The target is a bacterial phage tail protein.

Target sequence: MARAAINVLGATGATYDFVTAGAGVIASSRKSAGVYQITGCLGMVPFPPVDDGWGYTVNQIDSRADVDIQFEEGVLTVVVTKDDKPYDLKHMITLHILVPDAPVVPMPPIEIPESVEEPEPPVEDAES

Starting binder, a nanobody numbered sequentially along its chain: EVQLVESGGGLVQAGGSLGLSCSASGLTISSYSIGWYRQAPGKQREFVARIFKADIPIYADTVKGRFTISRDNAKNTVYLQMNSLKPEDTAVYYCSSWKGGLETYWGQGTLVTVSS

This is the structural model for those sequences.
């Protein structure tokens, strides 16, 4: 399993600036106010989740929002509330997730010329 | 001391309904997400439903449209209404609580048997 970070925009649930060395199709969506779902991942880190909690970050503008995250049947569900009501994040949430390993693809043989030599020093123009 | 106690299990014919309850003591359920899980003999425990803060539910695909999770914060109790029951729903049902990566608490379970 590979580790990645995925950004989920609060207003739309869309993925923002996601790049991973892993594999799989990782998608995010907003299901309703304050409810976001991520599919294609294998869960969050730390794994397993223990007293240390799960790895997520929210912007300071969304301070005092409560974030509850669960991973069930391959779906990561993020529920955000503020004052006990569903709350769309004003910015985004970054989630530290596990993704499938990239398949090992044999590298095609790189053809290196048999006689790759240092460039010859320039021939002096002192020809005579 | 945190305790979760399931009740309401029993024998029901296929197509019937049962309501399960999960009564909590030692924690306030409004501060937690509460989930239902089930385990059939010889199988791994599987997710059934979860209710988040603000009464937002999620369900396993196998129970969507048939089961409804709800809670009553005044009674500190979570419910699972199971309709259109199938023999495949036969299992011991457990409730569980989880808060922000902290301790998970489990009940003792209640047996549901669905006869054909």

All structures and effects on binding described here come from computation rather than measurement, and may be mistaken.

## Design 1: Trp98 to Tyr

In the starting binder, Trp98 of the CDR3 loop rests against the target's Pro49 and Gln70. When it becomes Tyr, the predicted effect is neutral. The smaller ring only grazes target Asp52 and Gln70, which suggests that the packing of the tryptophan contributes little overall. The starting sequence remains the working design.

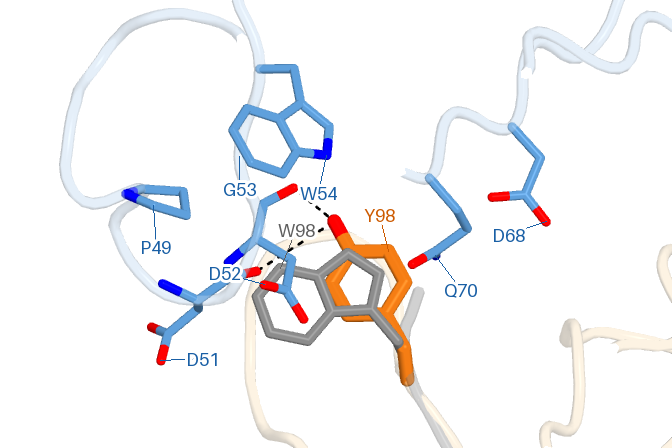
Trp98 to Tyr, with the old side chain in gray, the new one in orange and target residues, including Pro49, Asp52 and Gln70, in blue. Only one of the repeated predictions is pictured each time, with dashes for its possible hydrogen bonds; the text counts only contacts that most of the models share.

## Design 2: Arg50 to Gln

Arg50 in CDR2 lies against the target's Gln70 and forms a salt bridge with its Glu72. Substituting Gln has a strongly negative predicted effect, and no reliable binding pose emerges. Glutamine is shorter and uncharged, so loss of the salt bridge is a likely cause. Arg50 stays.

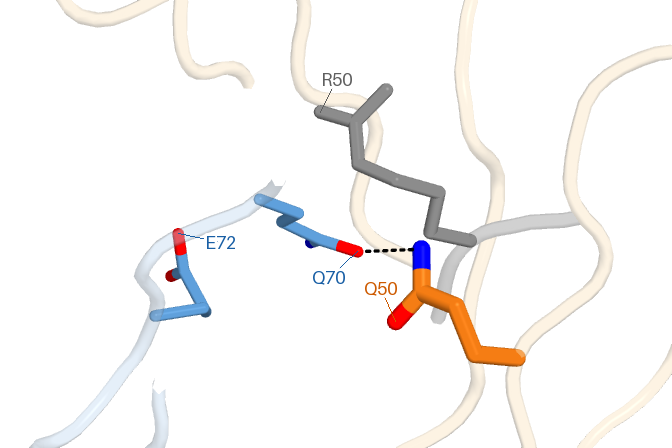
Arg50 to Gln, shown with target Gln70 and Glu72.

## Design 3: Ile56 to Leu

This substitution changes the branching of Ile56, a CDR2 residue seated on a hydrophobic patch formed by target Val35, Val79 and Pro86. The predicted effect is negative, and the change is dropped. Leucine still meets Val35 and Pro86 but loses Val79. Because the two side chains are the same size, the patch appears to be sensitive to shape.

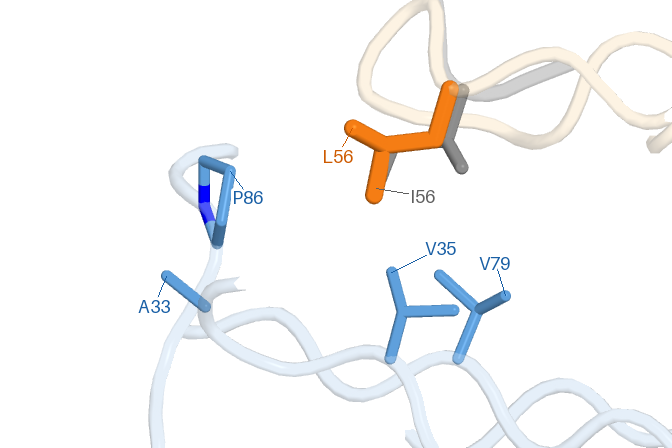
Ile56 to Leu, beside target Ala33, Val35, Val79 and Pro86.

## Design 4: Ile56 to Met

A longer, unbranched Met replaces the same isoleucine over target Val35, Val79 and Pro86. Here the predicted effect is strongly negative. The binder cannot be placed with confidence, so its new contacts are unknown. Taken with the leucine result, this suggests that the patch favors the compact, beta-branched isoleucine, which is retained.

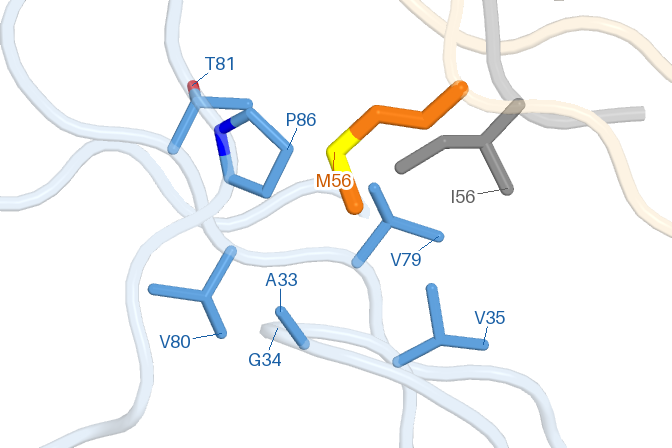
Ile56 to Met, with target residues including Val35, Val79 and Pro86.

## Design 5: Lys53 to Tyr

Lys53 in CDR2, which makes a salt bridge with target Asp66, is exchanged for Tyr. The result is a large negative predicted effect, with no dependable model of the complex. Tyrosine removes the positive charge, and its rigid ring may also be hard to accommodate. The working design is unchanged.

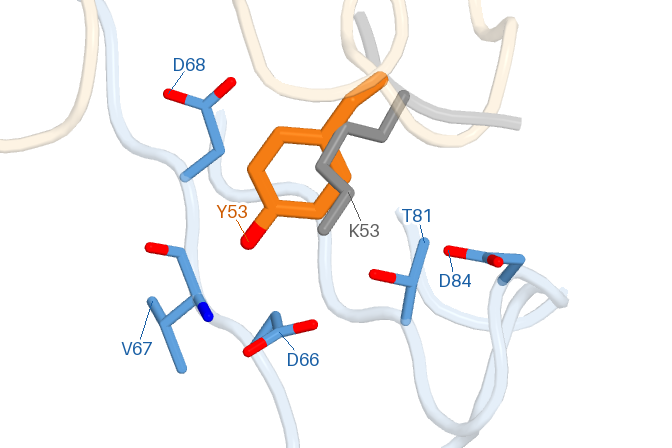
Lys53 to Tyr, with the variant laid onto the earlier design's pose near target Asp66, Asp68, Thr81 and Asp84.

## Design 6: Lys53 to Asn

The lysine paired with target Asp66 now becomes a small, polar Asn. Relative to the working design, the predicted effect is negative. Asn53 loses the salt bridge and only brushes target Thr81. Polarity alone apparently cannot replace a long, positively charged side chain, and Lys53 is kept.

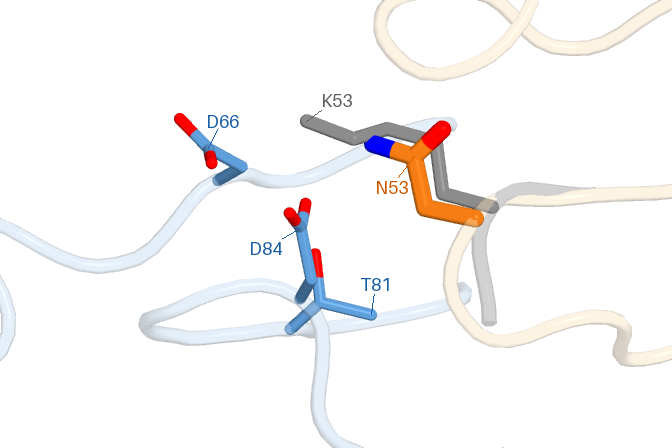
Lys53 to Asn, shown with target Asp66, Thr81 and Asp84.

## Design 7: Ala54 to Met

The methyl group of Ala54, in CDR2, touches target Pro86. Extending it to Met has a strongly negative predicted effect and leaves the pose uncertain. One plausible reading is that the binder lies too close to this target loop to admit a long side chain. The substitution is discarded.

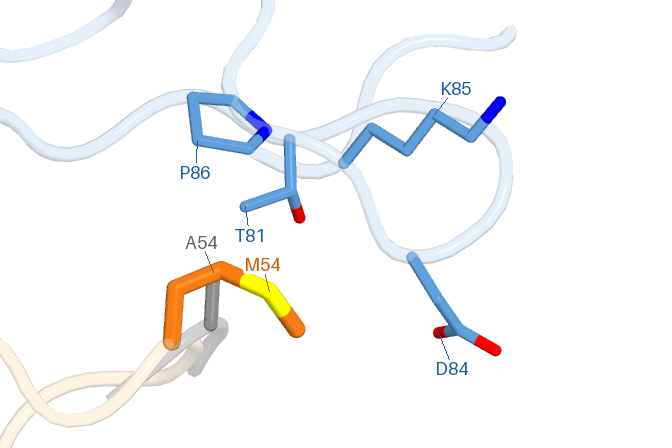
Ala54 to Met, beside target Thr81, Asp84, Lys85 and Pro86.

## Design 8: Ala54 to Tyr

An aromatic Tyr takes the place of the alanine next to target Pro86. The predicted effect is again strongly negative, and no trustworthy pose is found. A flexible chain and a rigid ring fare alike, which points to size as the shared problem. Ala54 remains.

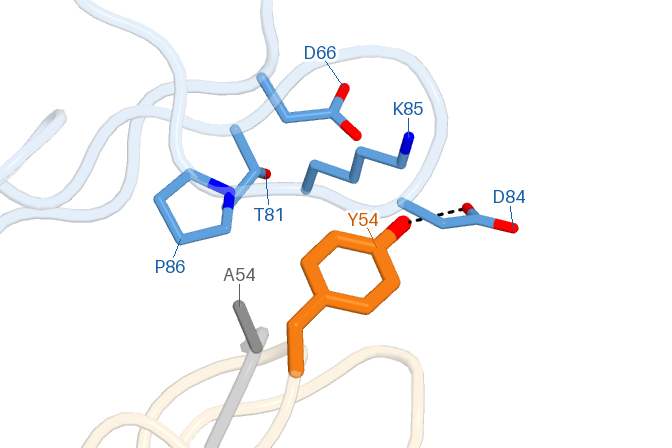
Ala54 to Tyr, with target residues including Asp84, Lys85 and Pro86.

## Design 9: Gly101 to Ala

Gly101 in CDR3 makes only marginal contact with target Asp51 and Gly53. Changing it to Ala is neutral in its predicted effect. The new methyl group settles against target Pro48 and Pro49, and the binder's Trp98 gains contact with target Trp54. These added contacts do not explain the lack of change, although losing glycine's backbone freedom could offset them. The substitution is not carried forward.

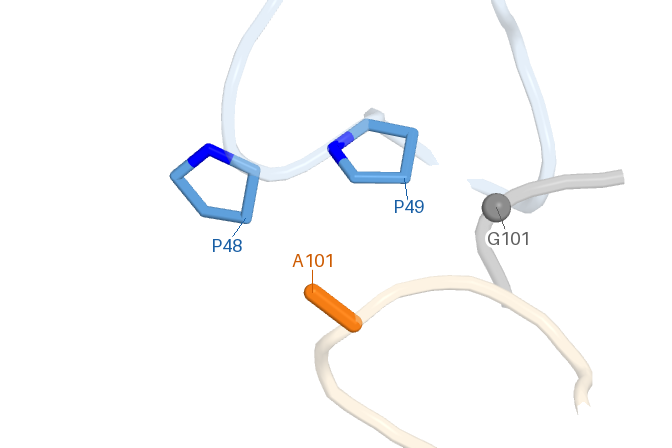
Gly101 to Ala, with the old binder laid onto the new pose beside target Pro48 and Pro49.

## Design 10: Pro57 to Thr

Pro57 sits in CDR2 between the binder's Ile56 and Ile58, both of which touch the target, but it has no persistent contact of its own. With Thr in its place, the predicted effect is positive.

Thr57 has no persistent target contact either, and the binder's Phe52 loses its contact with target Thr77, so the contacts do not account for the gain. Removing proline's backbone constraint may let the loop sit more comfortably. This variant becomes the working design.

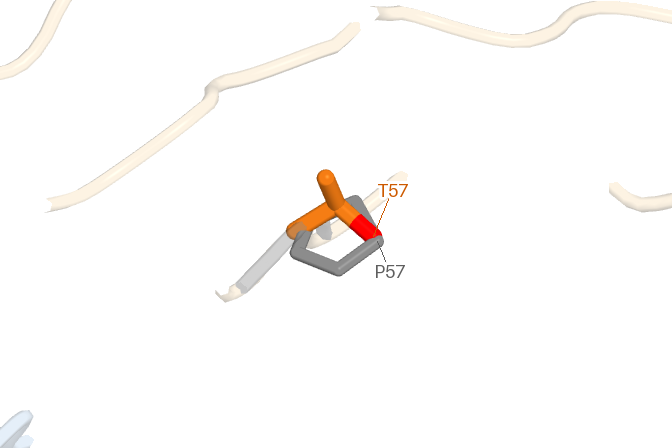
Pro57 to Thr, with no target residue close enough to be drawn.

## Design 11: Trp98 to Ser

In the new working design, Trp98 only skims target Ile69 and Gln70. Replacing it with the much smaller Ser gives a positive predicted effect.

Ser98 forms a hydrogen bond with target Gln70, and the binder's Phe52 regains target Thr77. Since tyrosine made little difference in the starting binder, the position seems better served by a short polar group that can engage Gln70 than by an aromatic ring. Ser98 joins Thr57 in the working design.

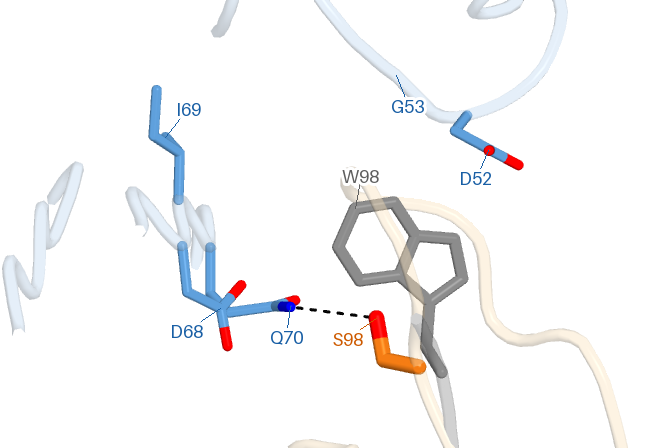
Trp98 to Ser, with target residues including Asp68, Ile69 and Gln70.

## Design 12: Lys53 to Leu

A hydrophobic Leu replaces Lys53, which still forms its salt bridge with target Asp66. The predicted effect is negative, so the lysine stays. Leu53 makes only glancing contact with target Asp66, Val79 and Thr81. Aromatic, polar and aliphatic replacements all lose ground here, making the missing charge the most likely common cause.

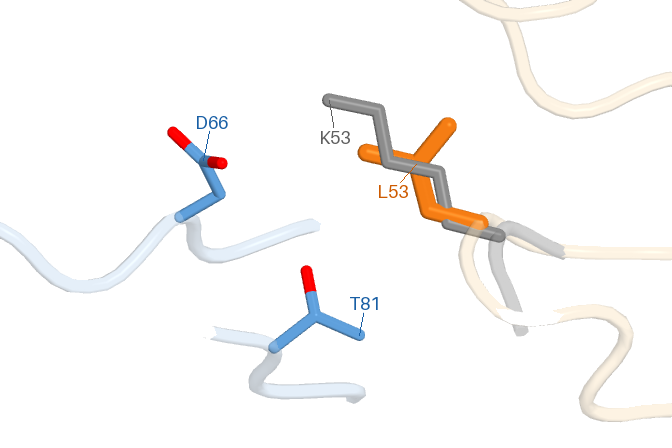
Lys53 to Leu, shown with target Asp66 and Thr81.

## Design 13: Arg50 to Lys

This substitution keeps the positive charge where Arg50 lies along target Gln70 and pairs with Glu72. Its predicted effect is negative.

Lys50 preserves the salt bridge and hydrogen-bonds to Gln70, but the binder shifts on the target. The binder's Tyr37 now touches target Glu73, its Arg45 forms a salt bridge with that same residue, and its Ser98 hydrogen-bonds to target Glu72. Meanwhile, binder Phe47 leaves target Glu72 and Glu73, and binder Phe52 leaves target Asp68. Beyond supplying charge, arginine's reach and flat guanidinium group may support a pose in which these aromatic rings fit well. Arg50 is retained.

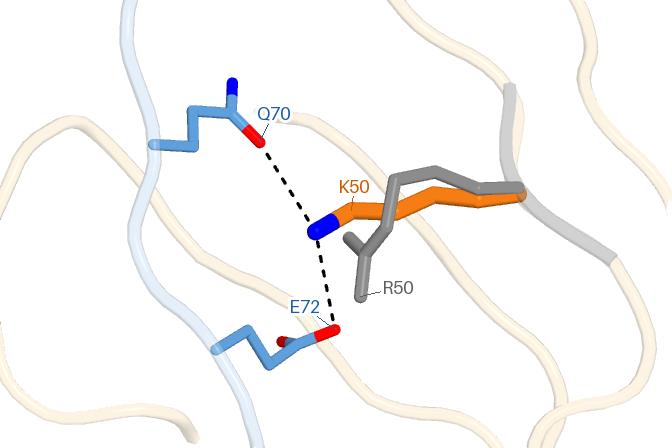
Arg50 to Lys, with the old binder laid onto the new pose beside target Gln70 and Glu72.

## Design 14: Gly100 to Asn

Gly100 in CDR3 lightly touches target Pro49, Asp52, Gly53 and Trp54. Introducing Asn has a positive predicted effect.

Asn100 nestles against target Gly53, Trp54 and Asp68 and hydrogen-bonds to the backbone of target Val67 and Ile69. Its own backbone forms hydrogen bonds with the Trp54 backbone and with Asp68. The neighboring binder residue, Lys99, gains a salt bridge with target Asp66 and rests against Asp68. A small amide can both donate and accept hydrogen bonds, which probably lets it anchor CDR3 between the target's loop and strand. Asn100 enters the working design.

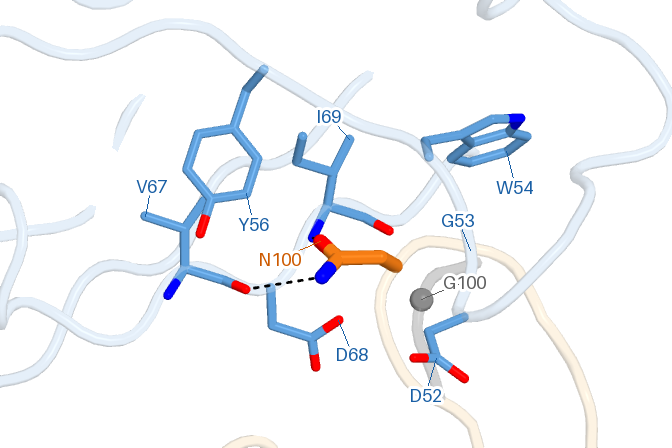
Gly100 to Asn, with target residues including Gly53, Trp54, Val67, Asp68 and Ile69.

## Design 15: Asn100 to Tyr

Tyr replaces the asparagine that links target Gly53 and Trp54 with the strand from Val67 to Ile69. A strongly negative predicted effect follows.

Tyr100 makes only faint contact with target Asp52, Gly53, Trp54, Asp68 and Ile69. The hydrogen bonds at this position disappear, and binder Lys99 loses target Asp66 and Asp68. Binder Ile58 gains contact with target Thr77, and binder Asp61 moves away from the like-charged target Glu73, but these changes evidently do not compensate. The ring is probably too large for the site and unable to reproduce the amide's bonding. Asn100 is kept.

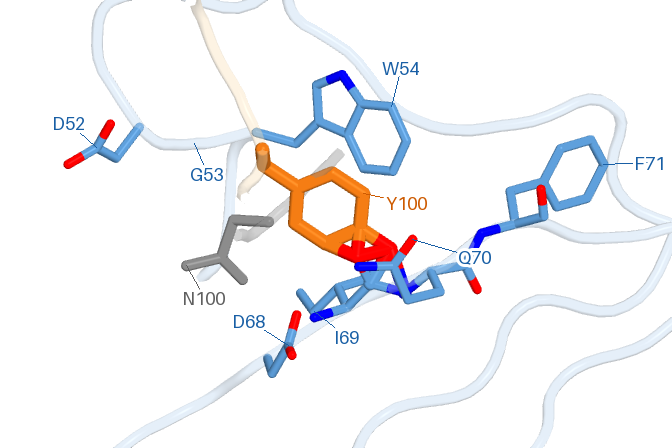
Asn100 to Tyr, with target residues including Asp52, Gly53, Trp54, Asp68 and Ile69.

## The final design and what the target favors

The best design combines Pro57 to Thr, Trp98 to Ser and Gly100 to Asn. Relative to the starting binder, their joint predicted effect is strongly positive, and the interface is modelled with confidence.

Final sequence: EVQLVESGGGLVQAGGSLGLSCSASGLTISSYSIGWYRQAPGKQREFVARIFKADITIYADTVKGRFTISRDNAKNTVYLQMNSLKPEDTAVYYCSSSKNGLETYWGQGTLVTVSS

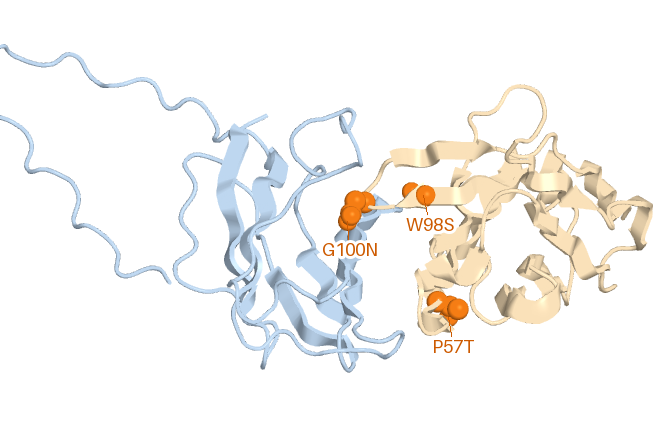
The whole final complex, with the target in pale blue, the binder in pale orange and the side chains that differ from the start as orange spheres.

The predictions favor a binder that meets the target's acidic strands with well-placed positive charges: Arg at position 50 for target Glu72, and Lys at position 53 for target Asp66. Nearby, they favor closely fitted nonpolar residues, with Ile56 on the target's Val35, Val79 and Pro86, and a small Ala54 beside its Lys85 and Pro86. The binder's Ser33, Tyr37, Phe47 and Phe52 also support the modelled interface, although no substitution tests them.

In CDR3, short polar side chains are preferred. Ser98 bonds to target Gln70, while Asn100 engages the target's backbone and appears to bring binder Lys99 to target Asp66. Away from direct contact, Thr is favored over Pro at binder position 57, for reasons that remain uncertain.

The predictions argue against uncharged residues at binder positions 50 and 53, and against bulky ones at 54 and 100. Even conservative substitutions, such as Arg50 to Lys or Ile56 to Leu, reduce predicted binding, so these sites appear to need a matching shape as well as matching chemistry.